Student: A single tryptophan stands out in the target, uL24, a protein of the large ribosomal subunit, here from Verrucomicrobiota.

The target sequence is: MKKRGQKKCIVPLKKFPVKRGDEVIVISGSERGKKGKVLQVLREKSKVIVEGIRMMKKAVRPTQENPQGGIIEKEAPISISNVMIFSRWEERQKKKKSASTTEA

The starting nanobody is: DVQLVESGGGLVQPGGSLRLSCAASGDISDIYAMGWYRQAPGKQRELVATITRTGADIYADSVKGRFTISRDNAKNTVYLQMNSLRPEDTAVYYCNAEAIRNVRSSYDYWGQGTLVTVSS

Co-folded model of the target and the binder:
């Protein structure tokens, strides 16, 4: 039986406050589909730092504590609007029931 | 538009295995997650498993340990390996893909469904 009507629907995504320690999933941007824990929230920039997401290499100069120095990887900030609390994302997946359009 | 084509359904005995495939084509660049839902006769459609383009996955509790979702990014195809099948797994299985257009809206695409029957 052929499918009738629209195959897609537009669903507004709710933006929820995040805090340090929350597990989030990236839903937009180059890092979309990745999951991680919020390490830091940069409120004035509307950005978050998420463990393991958007890893950038940074050169570290030798110090007494780390006399060898070297290259480390460290998370760069991503837009807070690109993330969703992971448990909310899970609930949304479980609630998908039909092909109908849903607005939030 | 995105088109989803499911395959791999059929009749199988309890304890048996099937592998479902769902190939995505069309304007697929914004798809970030794909998954499987199922609907048994007289029941509402329910989540089976979802996987993101980078491999983060979730499963319904009823299928954990028996079903495995995976994806082949080169083929834009998601797979559902179903082992230890039970009669209650009998349903039409639908592929779903989710894309984000912008921060305030998303799209869901659905396949036509493939029937899985588990019966002695």
């Amino acid at each position: 039986m052929k499918k009738r009507g629209q195959k897609k629907c537009i669903v507004p995504l709710k933006k929820f406050p995040v805090k340090r320690g929350d597990e989030v999933i990236v839903i937009s941007g180059s890092e979309r589909g990745k999951k991680g824990k919020v390490l830091q929230v940069l409120r004035e920039k509307s950005k978050v730092i998420v463990e393991g997401i958007r890893m950038m290499k940074k050169a570290v100069r030798p110090t007494q504590e780390n006399p060898q120095g070297g290259i480390i990887e460290k998370e760069a900030p991503i837009s807070i609007s690109n993330v969703m609390i992971f448990s909310r994302w899970e609930e949304r997946q479980k609630k998908k029931k039909s092909a109908s359009t849903t607005e939030a | 538009d995105v088109q989803l084509v499911e395959s791999g359904g059929g009749l199988v005995q309890p304890g048996g295995s099937l592998r479902l495939s769902c190939a995505a084509s069309g304007d697929i660049s914004d798809i970030y997650a794909m998954g499987w839902y199922r609907q048994a006769p007289g029941k509402q459609r329910e989540l089976v498993a979802t996987i993101t383009r980078t491999g983060a996955d979730i499963y319904a509790d009823s299928v954990k340990g028996r079903f495995t979702i995976s994806r082949d990014n080169a083929k834009n195809t998601v797979y559902l390996q179903m082992n230890s099948l039970r009669p209650e797994d009998t349903a039409v299985y639908y592929c779903n893909a989710e894309a984000i257009r912008n921060v305030r809206s998303s799209y869901d695409y659905w396949g036509q469904g493939t029937l899985v029957t588990v019966s002695s």

With each chain numbered sequentially, that tryptophan is Trp89. What surrounds it?

Tutor: It sits in a helix with Arg92, Gln93 and Lys96, and the binder's Tyr32, Thr50, Thr52 and Ile58 all meet it. The site extends to target loop and strand residues around Ile27 and Gly33. Every structure and change in binding we discuss is a computational prediction rather than an observation.

Student: Each trial mutates the binder and is compared with the baseline, the best design so far. What happens with E98W and Y109Q?

Tutor: Predicted binding is weaker. The binder's Glu98, in CDR3, forms salt bridges with the target's Arg92 and Lys96 and a hydrogen bond with Gln93, while its Tyr109 has no lasting contact. The variant cannot be placed reliably. Losing the charge is a plausible cause, but this trial cannot separate the mutations.

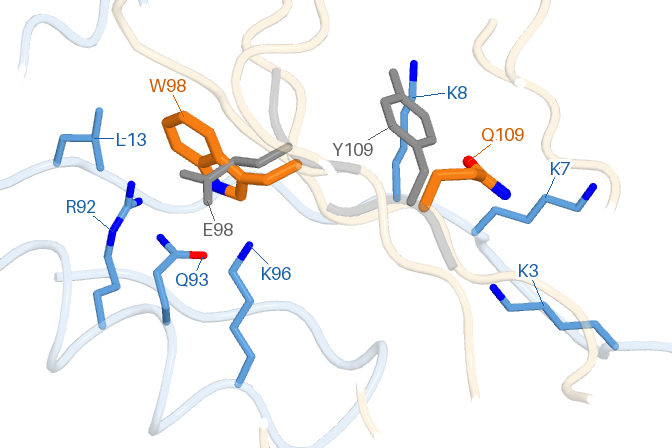
E98W and Y109Q overlaid on the earlier pose near target Arg92, Gln93 and Lys96, with old side chains gray, new ones orange and target residues blue. These views use one predicted model apiece and draw its polar contacts as dashes; only those that persist from model to model count as bonds in the text.

Student: And E98Q with Y109N?

Tutor: This pair is predicted to be harmful, again with no dependable pose. Glutamine keeps roughly the shape of glutamate but cannot form salt bridges. Tyr109 changes too, so the cause remains ambiguous, and the starting design stays the baseline.

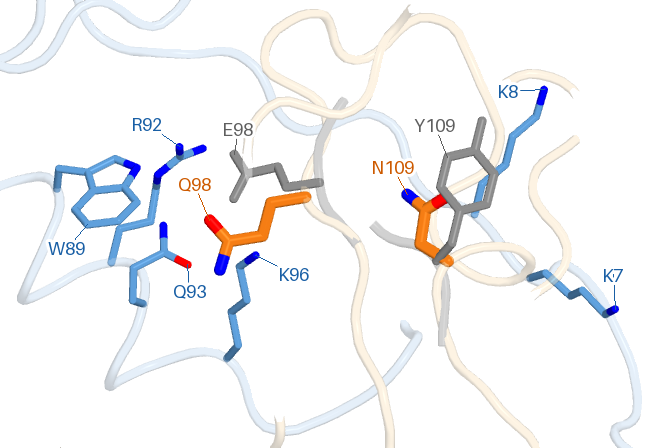
E98Q and Y109N overlaid on the earlier pose, with target Trp89, Arg92, Gln93 and Lys96.

Student: What about V103L?

Tutor: It is predicted to be harmless, with no real gain. In CDR3, valine grazes the target's Ser81 and Asn82, and leucine also brushes Ile27 and Ser28. The pose shifts, and the binder's Thr54 gains a hydrogen bond to the backbone of target Lys34. Leucine's contacts may be too light to matter, and valine stays.

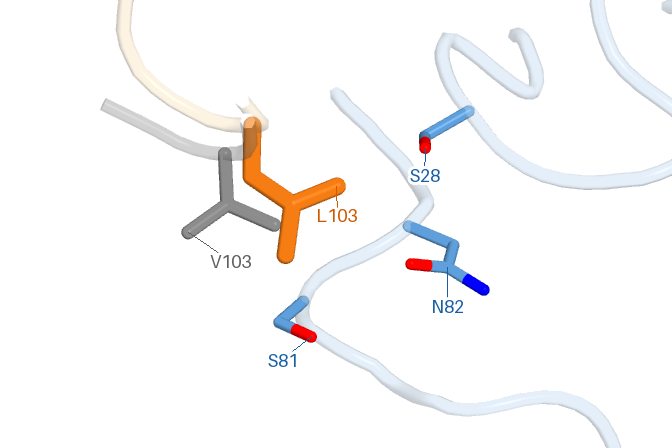
V103L beside target Ser28, Ser81 and Asn82.

Student: How does A56V fare?

Tutor: Predicted binding is stronger. The alanine in CDR2 only skims the target's Gly33, whereas valine rests against Lys34, Lys35 and Phe86. Lysines have long hydrocarbon stems, so with the phenylalanine ring they probably offer a nonpolar patch that alanine is too short to reach. A56V joins the baseline.

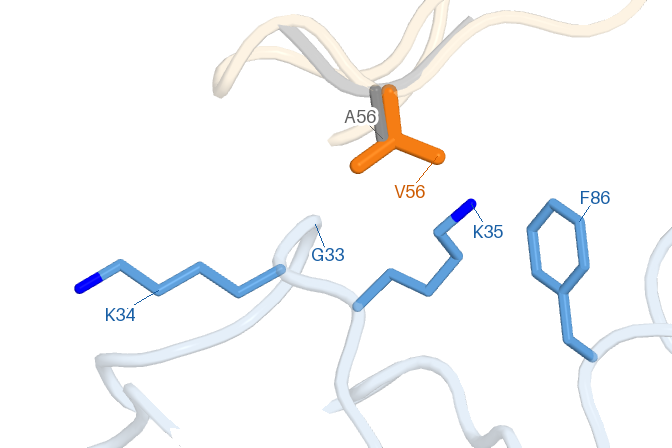
A56V with target Gly33, Lys34, Lys35 and Phe86.

Student: What does E98L do?

Tutor: It is predicted to destabilize the complex severely, leaving no trustworthy pose. Leucine can neither pair with the target's Arg92 and Lys96 nor hydrogen bond to Gln93. As the only mutation here, it suggests that this basic stretch of helix needs a polar or charged partner.

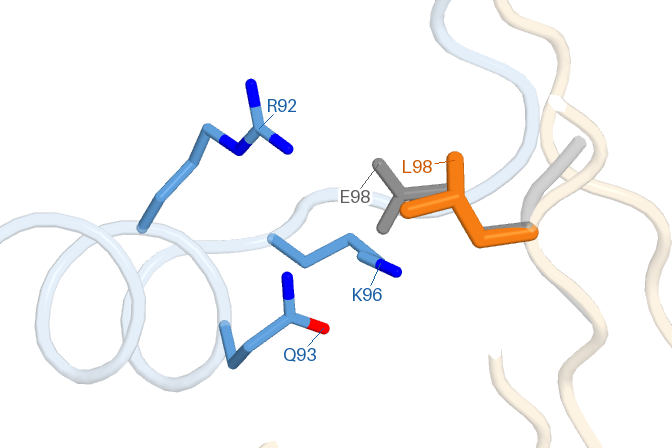
E98L overlaid on the earlier pose, facing target Arg92, Gln93 and Lys96.

Student: And I100L?

Tutor: Predicted binding is essentially unchanged. This CDR3 isoleucine lightly touches the target's Ile27 and Ser28, and leucine settles more closely against both. The closer fit brings no clear benefit, so Ile100 stays.

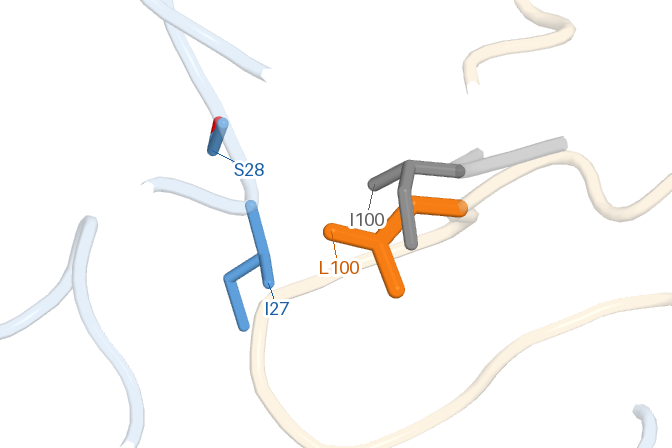
I100L next to target Ile27 and Ser28.

Student: What comes of S105W?

Tutor: Predicted binding is much weaker. Ser105, in CDR3, has no persistent contact with the target, and the variant has no credible pose, so contacts do not explain this. Perhaps the bulky ring crowds the interface or distorts the loop.

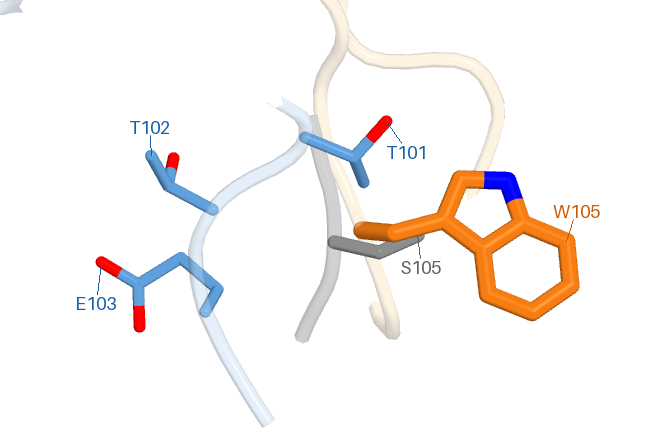
S105W overlaid on the earlier pose, near target Thr101, Thr102 and Glu103.

Student: How about I58S?

Tutor: That is predicted to be very harmful. The binder's Ile58, in CDR2, lies against Phe86, Trp89, Glu90 and Gln93 along the target helix. With serine, the binder's position becomes uncertain. A small polar side chain presumably cannot replace the nonpolar surface that isoleucine offers those two aromatic rings.

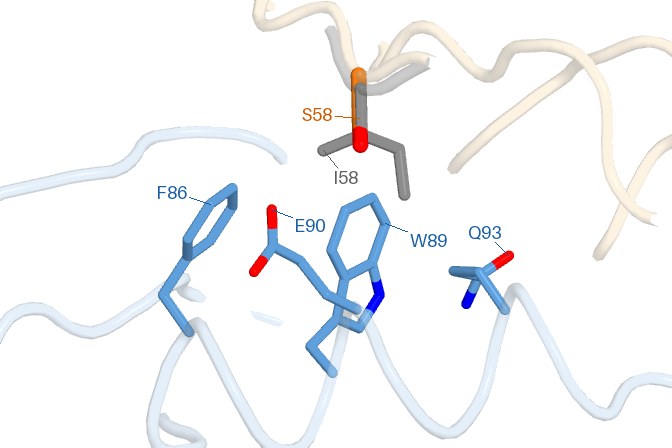
I58S overlaid on the earlier pose, with target Phe86, Trp89, Glu90 and Gln93.

Student: What if T52L and N96S come together?

Tutor: They are predicted to destabilize the complex. In CDR2, leucine keeps the contacts of Thr52 with the target's Gly33 and Trp89, but lacks the hydroxyl to bond to the Gly33 backbone. In CDR3, serine loses the hydrogen bond from Asn96 to the target's Lys96.

The pose also shifts. The binder's Ile100 reaches Arg32, but its Ser29 loses a backbone hydrogen bond to that arginine, and its Thr50 leaves Trp89. Either mutation could be responsible, and neither is kept.

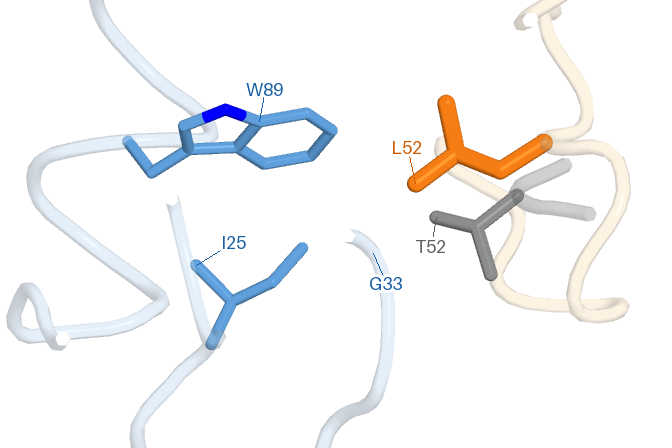
T52L with target Ile25, Gly33 and Trp89.

Student: What about E98Q by itself?

Tutor: Predicted binding is far weaker, and no reliable pose emerges. Glutamine can still hydrogen bond and is about the size of glutamate, yet cannot form the salt bridges to the target's Arg92 and Lys96. Together with the leucine and tryptophan variants, this points to the negative charge itself.

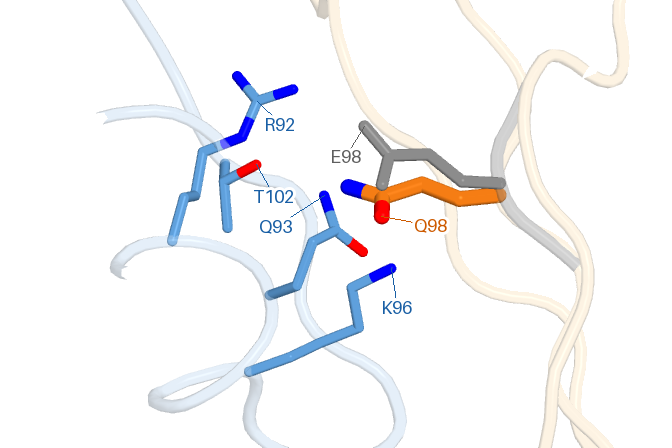
E98Q overlaid on the earlier pose, near target Arg92, Gln93 and Lys96.

Student: And A99I?

Tutor: It is predicted to be helpful. Neither alanine nor isoleucine at this CDR3 position keeps up contact with the target. The difference appears at the binder's Tyr32, in CDR1, which trades its hydrogen bond with Trp89 for one with the backbone of Val26, and now nestles against Val26 and Gly33. Isoleucine may act indirectly, bracing the loops so that the tyrosine sits better. The baseline now carries A56V and A99I.

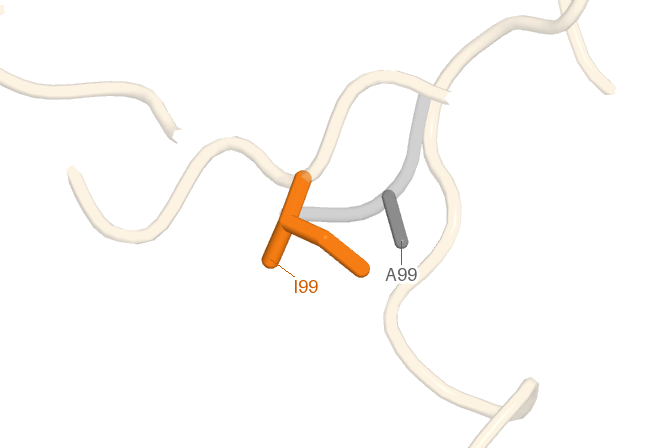
A99I, with no target residue close enough to be drawn.

Student: How do Y107N and D108H turn out?

Tutor: Together they are predicted to destabilize the complex greatly. In CDR3, Tyr107 has no steady partner, but Asp108 leans on the target's Lys96 and forms a salt bridge with it. Histidine offers no negative charge, and the variant's pose is unresolved. I suspect the lost bridge, though the tyrosine could matter too.

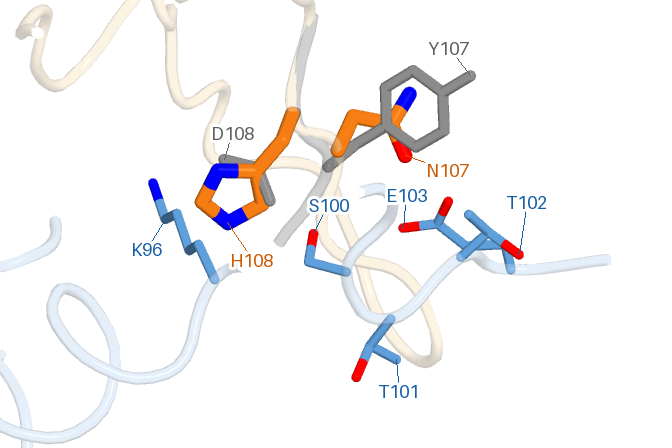
Y107N and D108H overlaid on the earlier pose, with target Lys96 and Ser100 through Glu103.

Student: What is the effect of R101G?

Tutor: The mutation is predicted to be harmful. Neither residue at this CDR3 position holds on to the target, but elsewhere the binder's Tyr32 loses its packing against Val26, and its Arg53 loses its packing against Arg32. Glycine may loosen the loop and unsettle its neighbours. Arg101 stays.

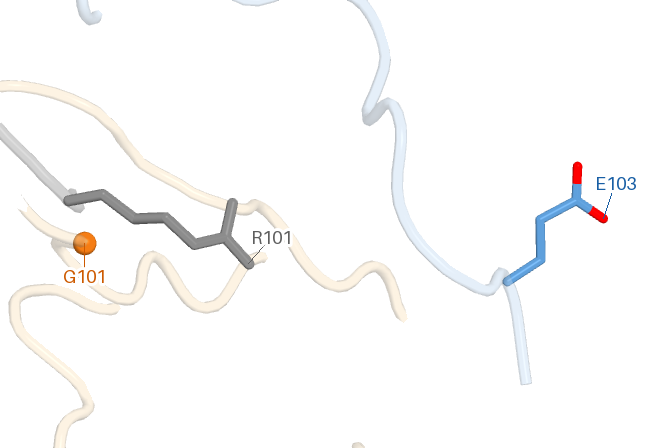
R101G near target Glu103.

Student: And D108T?

Tutor: Predicted binding is very much weaker, without a convincing pose. Threonine is polar but neutral, so it cannot keep the salt bridge to the target's Lys96. This single mutation fits the histidine result and suggests that the lysine favors an acid here as well as at binder position 98.

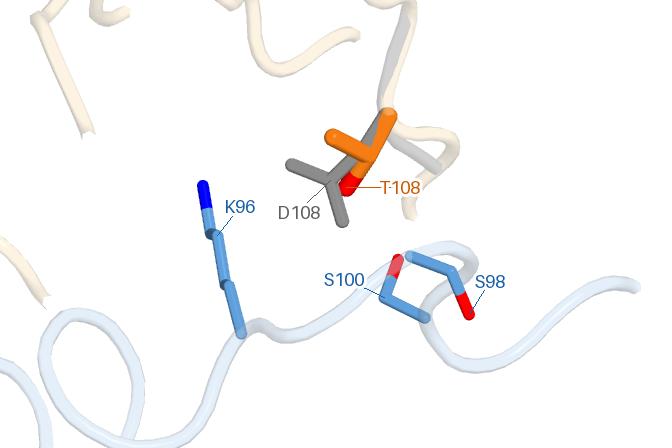
D108T overlaid on the earlier pose, near target Lys96, Ser98 and Ser100.

Student: What happens with T54G and V103Q?

Tutor: The pair is predicted to stabilize the complex. In CDR2, Thr54 touches the target's Gly33 and Lys34 and bonds to the Gly33 backbone, whereas glycine only brushes that area. In this baseline, the binder's Val103 contacts Ile27 and makes a backbone hydrogen bond to Arg92. Glutamine gives up that bond but lies against Ile27, Ser28 and Ser81 and hydrogen bonds to Asn82.

The pose shifts, and the binder's Val56 now also reaches Ile25. Glycine may let CDR2 settle, or the amide may suit its polar neighbours, but neither mutation can be credited alone. Both enter the baseline.

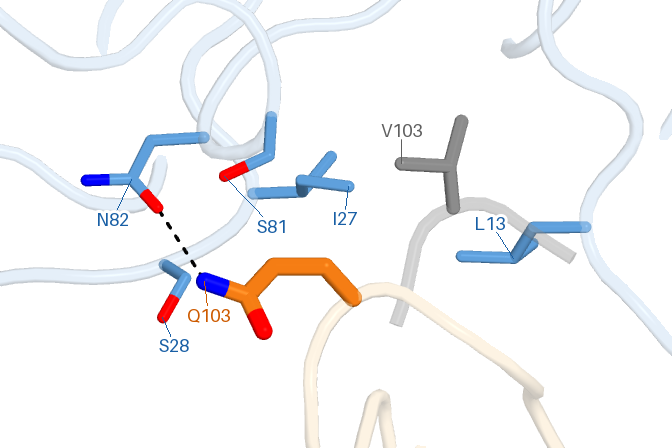
V103Q with target Ile27, Ser28, Ser81 and Asn82, the old binder laid onto the new pose.

Student: And D30S with Q103L?

Tutor: These are predicted to be harmless, but no better. At CDR1 position 30, aspartate and serine both just graze the target's Arg32. Leucine keeps Ile27, gives up Ser28, Ser81 and the bond to Asn82, and gains Met84 and a backbone hydrogen bond to Arg92. The pose shifts, bringing the binder's Thr50 against Trp89. The exchanges may cancel out, which cautions against treating the Asn82 bond as essential. The baseline stands.

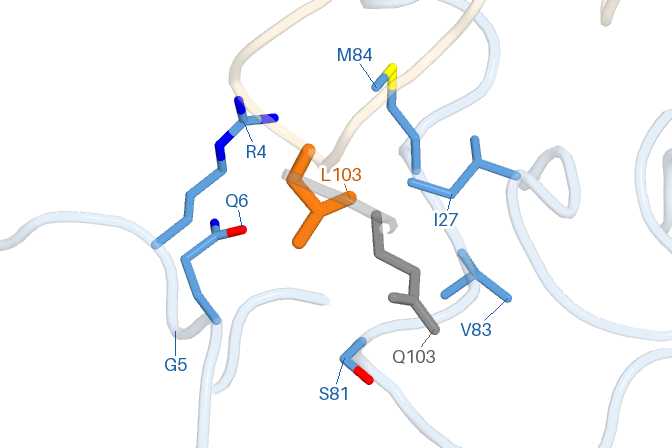
Q103L with target Ile27, Ser81 and Met84, the old binder laid onto the new pose.

Student: Which design is best overall?

Tutor: The one carrying T54G, A56V, A99I and V103Q. Its predicted binding is much stronger than that of the starting design, though confidence in the modelled interface is only moderate.

Its sequence is: DVQLVESGGGLVQPGGSLRLSCAASGDISDIYAMGWYRQAPGKQRELVATITRGGVDIYADSVKGRFTISRDNAKNTVYLQMNSLRPEDTAVYYCNAEIIRNQRSSYDYWGQGTLVTVSS

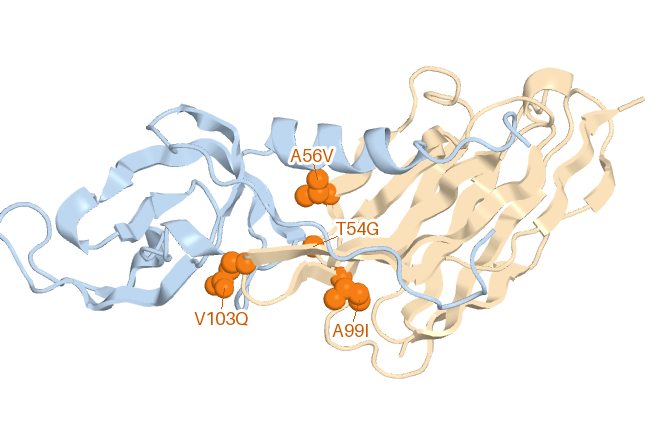
The whole final complex, with the target pale blue, the binder pale orange and side chains that differ from the start as orange spheres.

Student: So what does this target want from a binder?

Tutor: The predictions favor acids at binder positions 98 and 108, both paired with the target's Lys96. They favor nonpolar side chains in CDR2, with Ile58 against the helix at Trp89 and Val56 against Ile25, Phe86 and the nearby lysines. The binder's Tyr32 spans the surface from Val26 to Trp89, apparently aided by Ile99 and Arg101, which make no steady contact themselves.

The hydrogen bonds of the binder's Thr52 and Asn96 look worth keeping, and Gly54 with Gln103 is favored, though each pair is only assessed together. Position 100 accepts isoleucine or leucine, and 103 tolerates several side chains. The predictions argue against removing either acid, shrinking Ile58 to serine, or putting glycine at 101 or tryptophan at 105.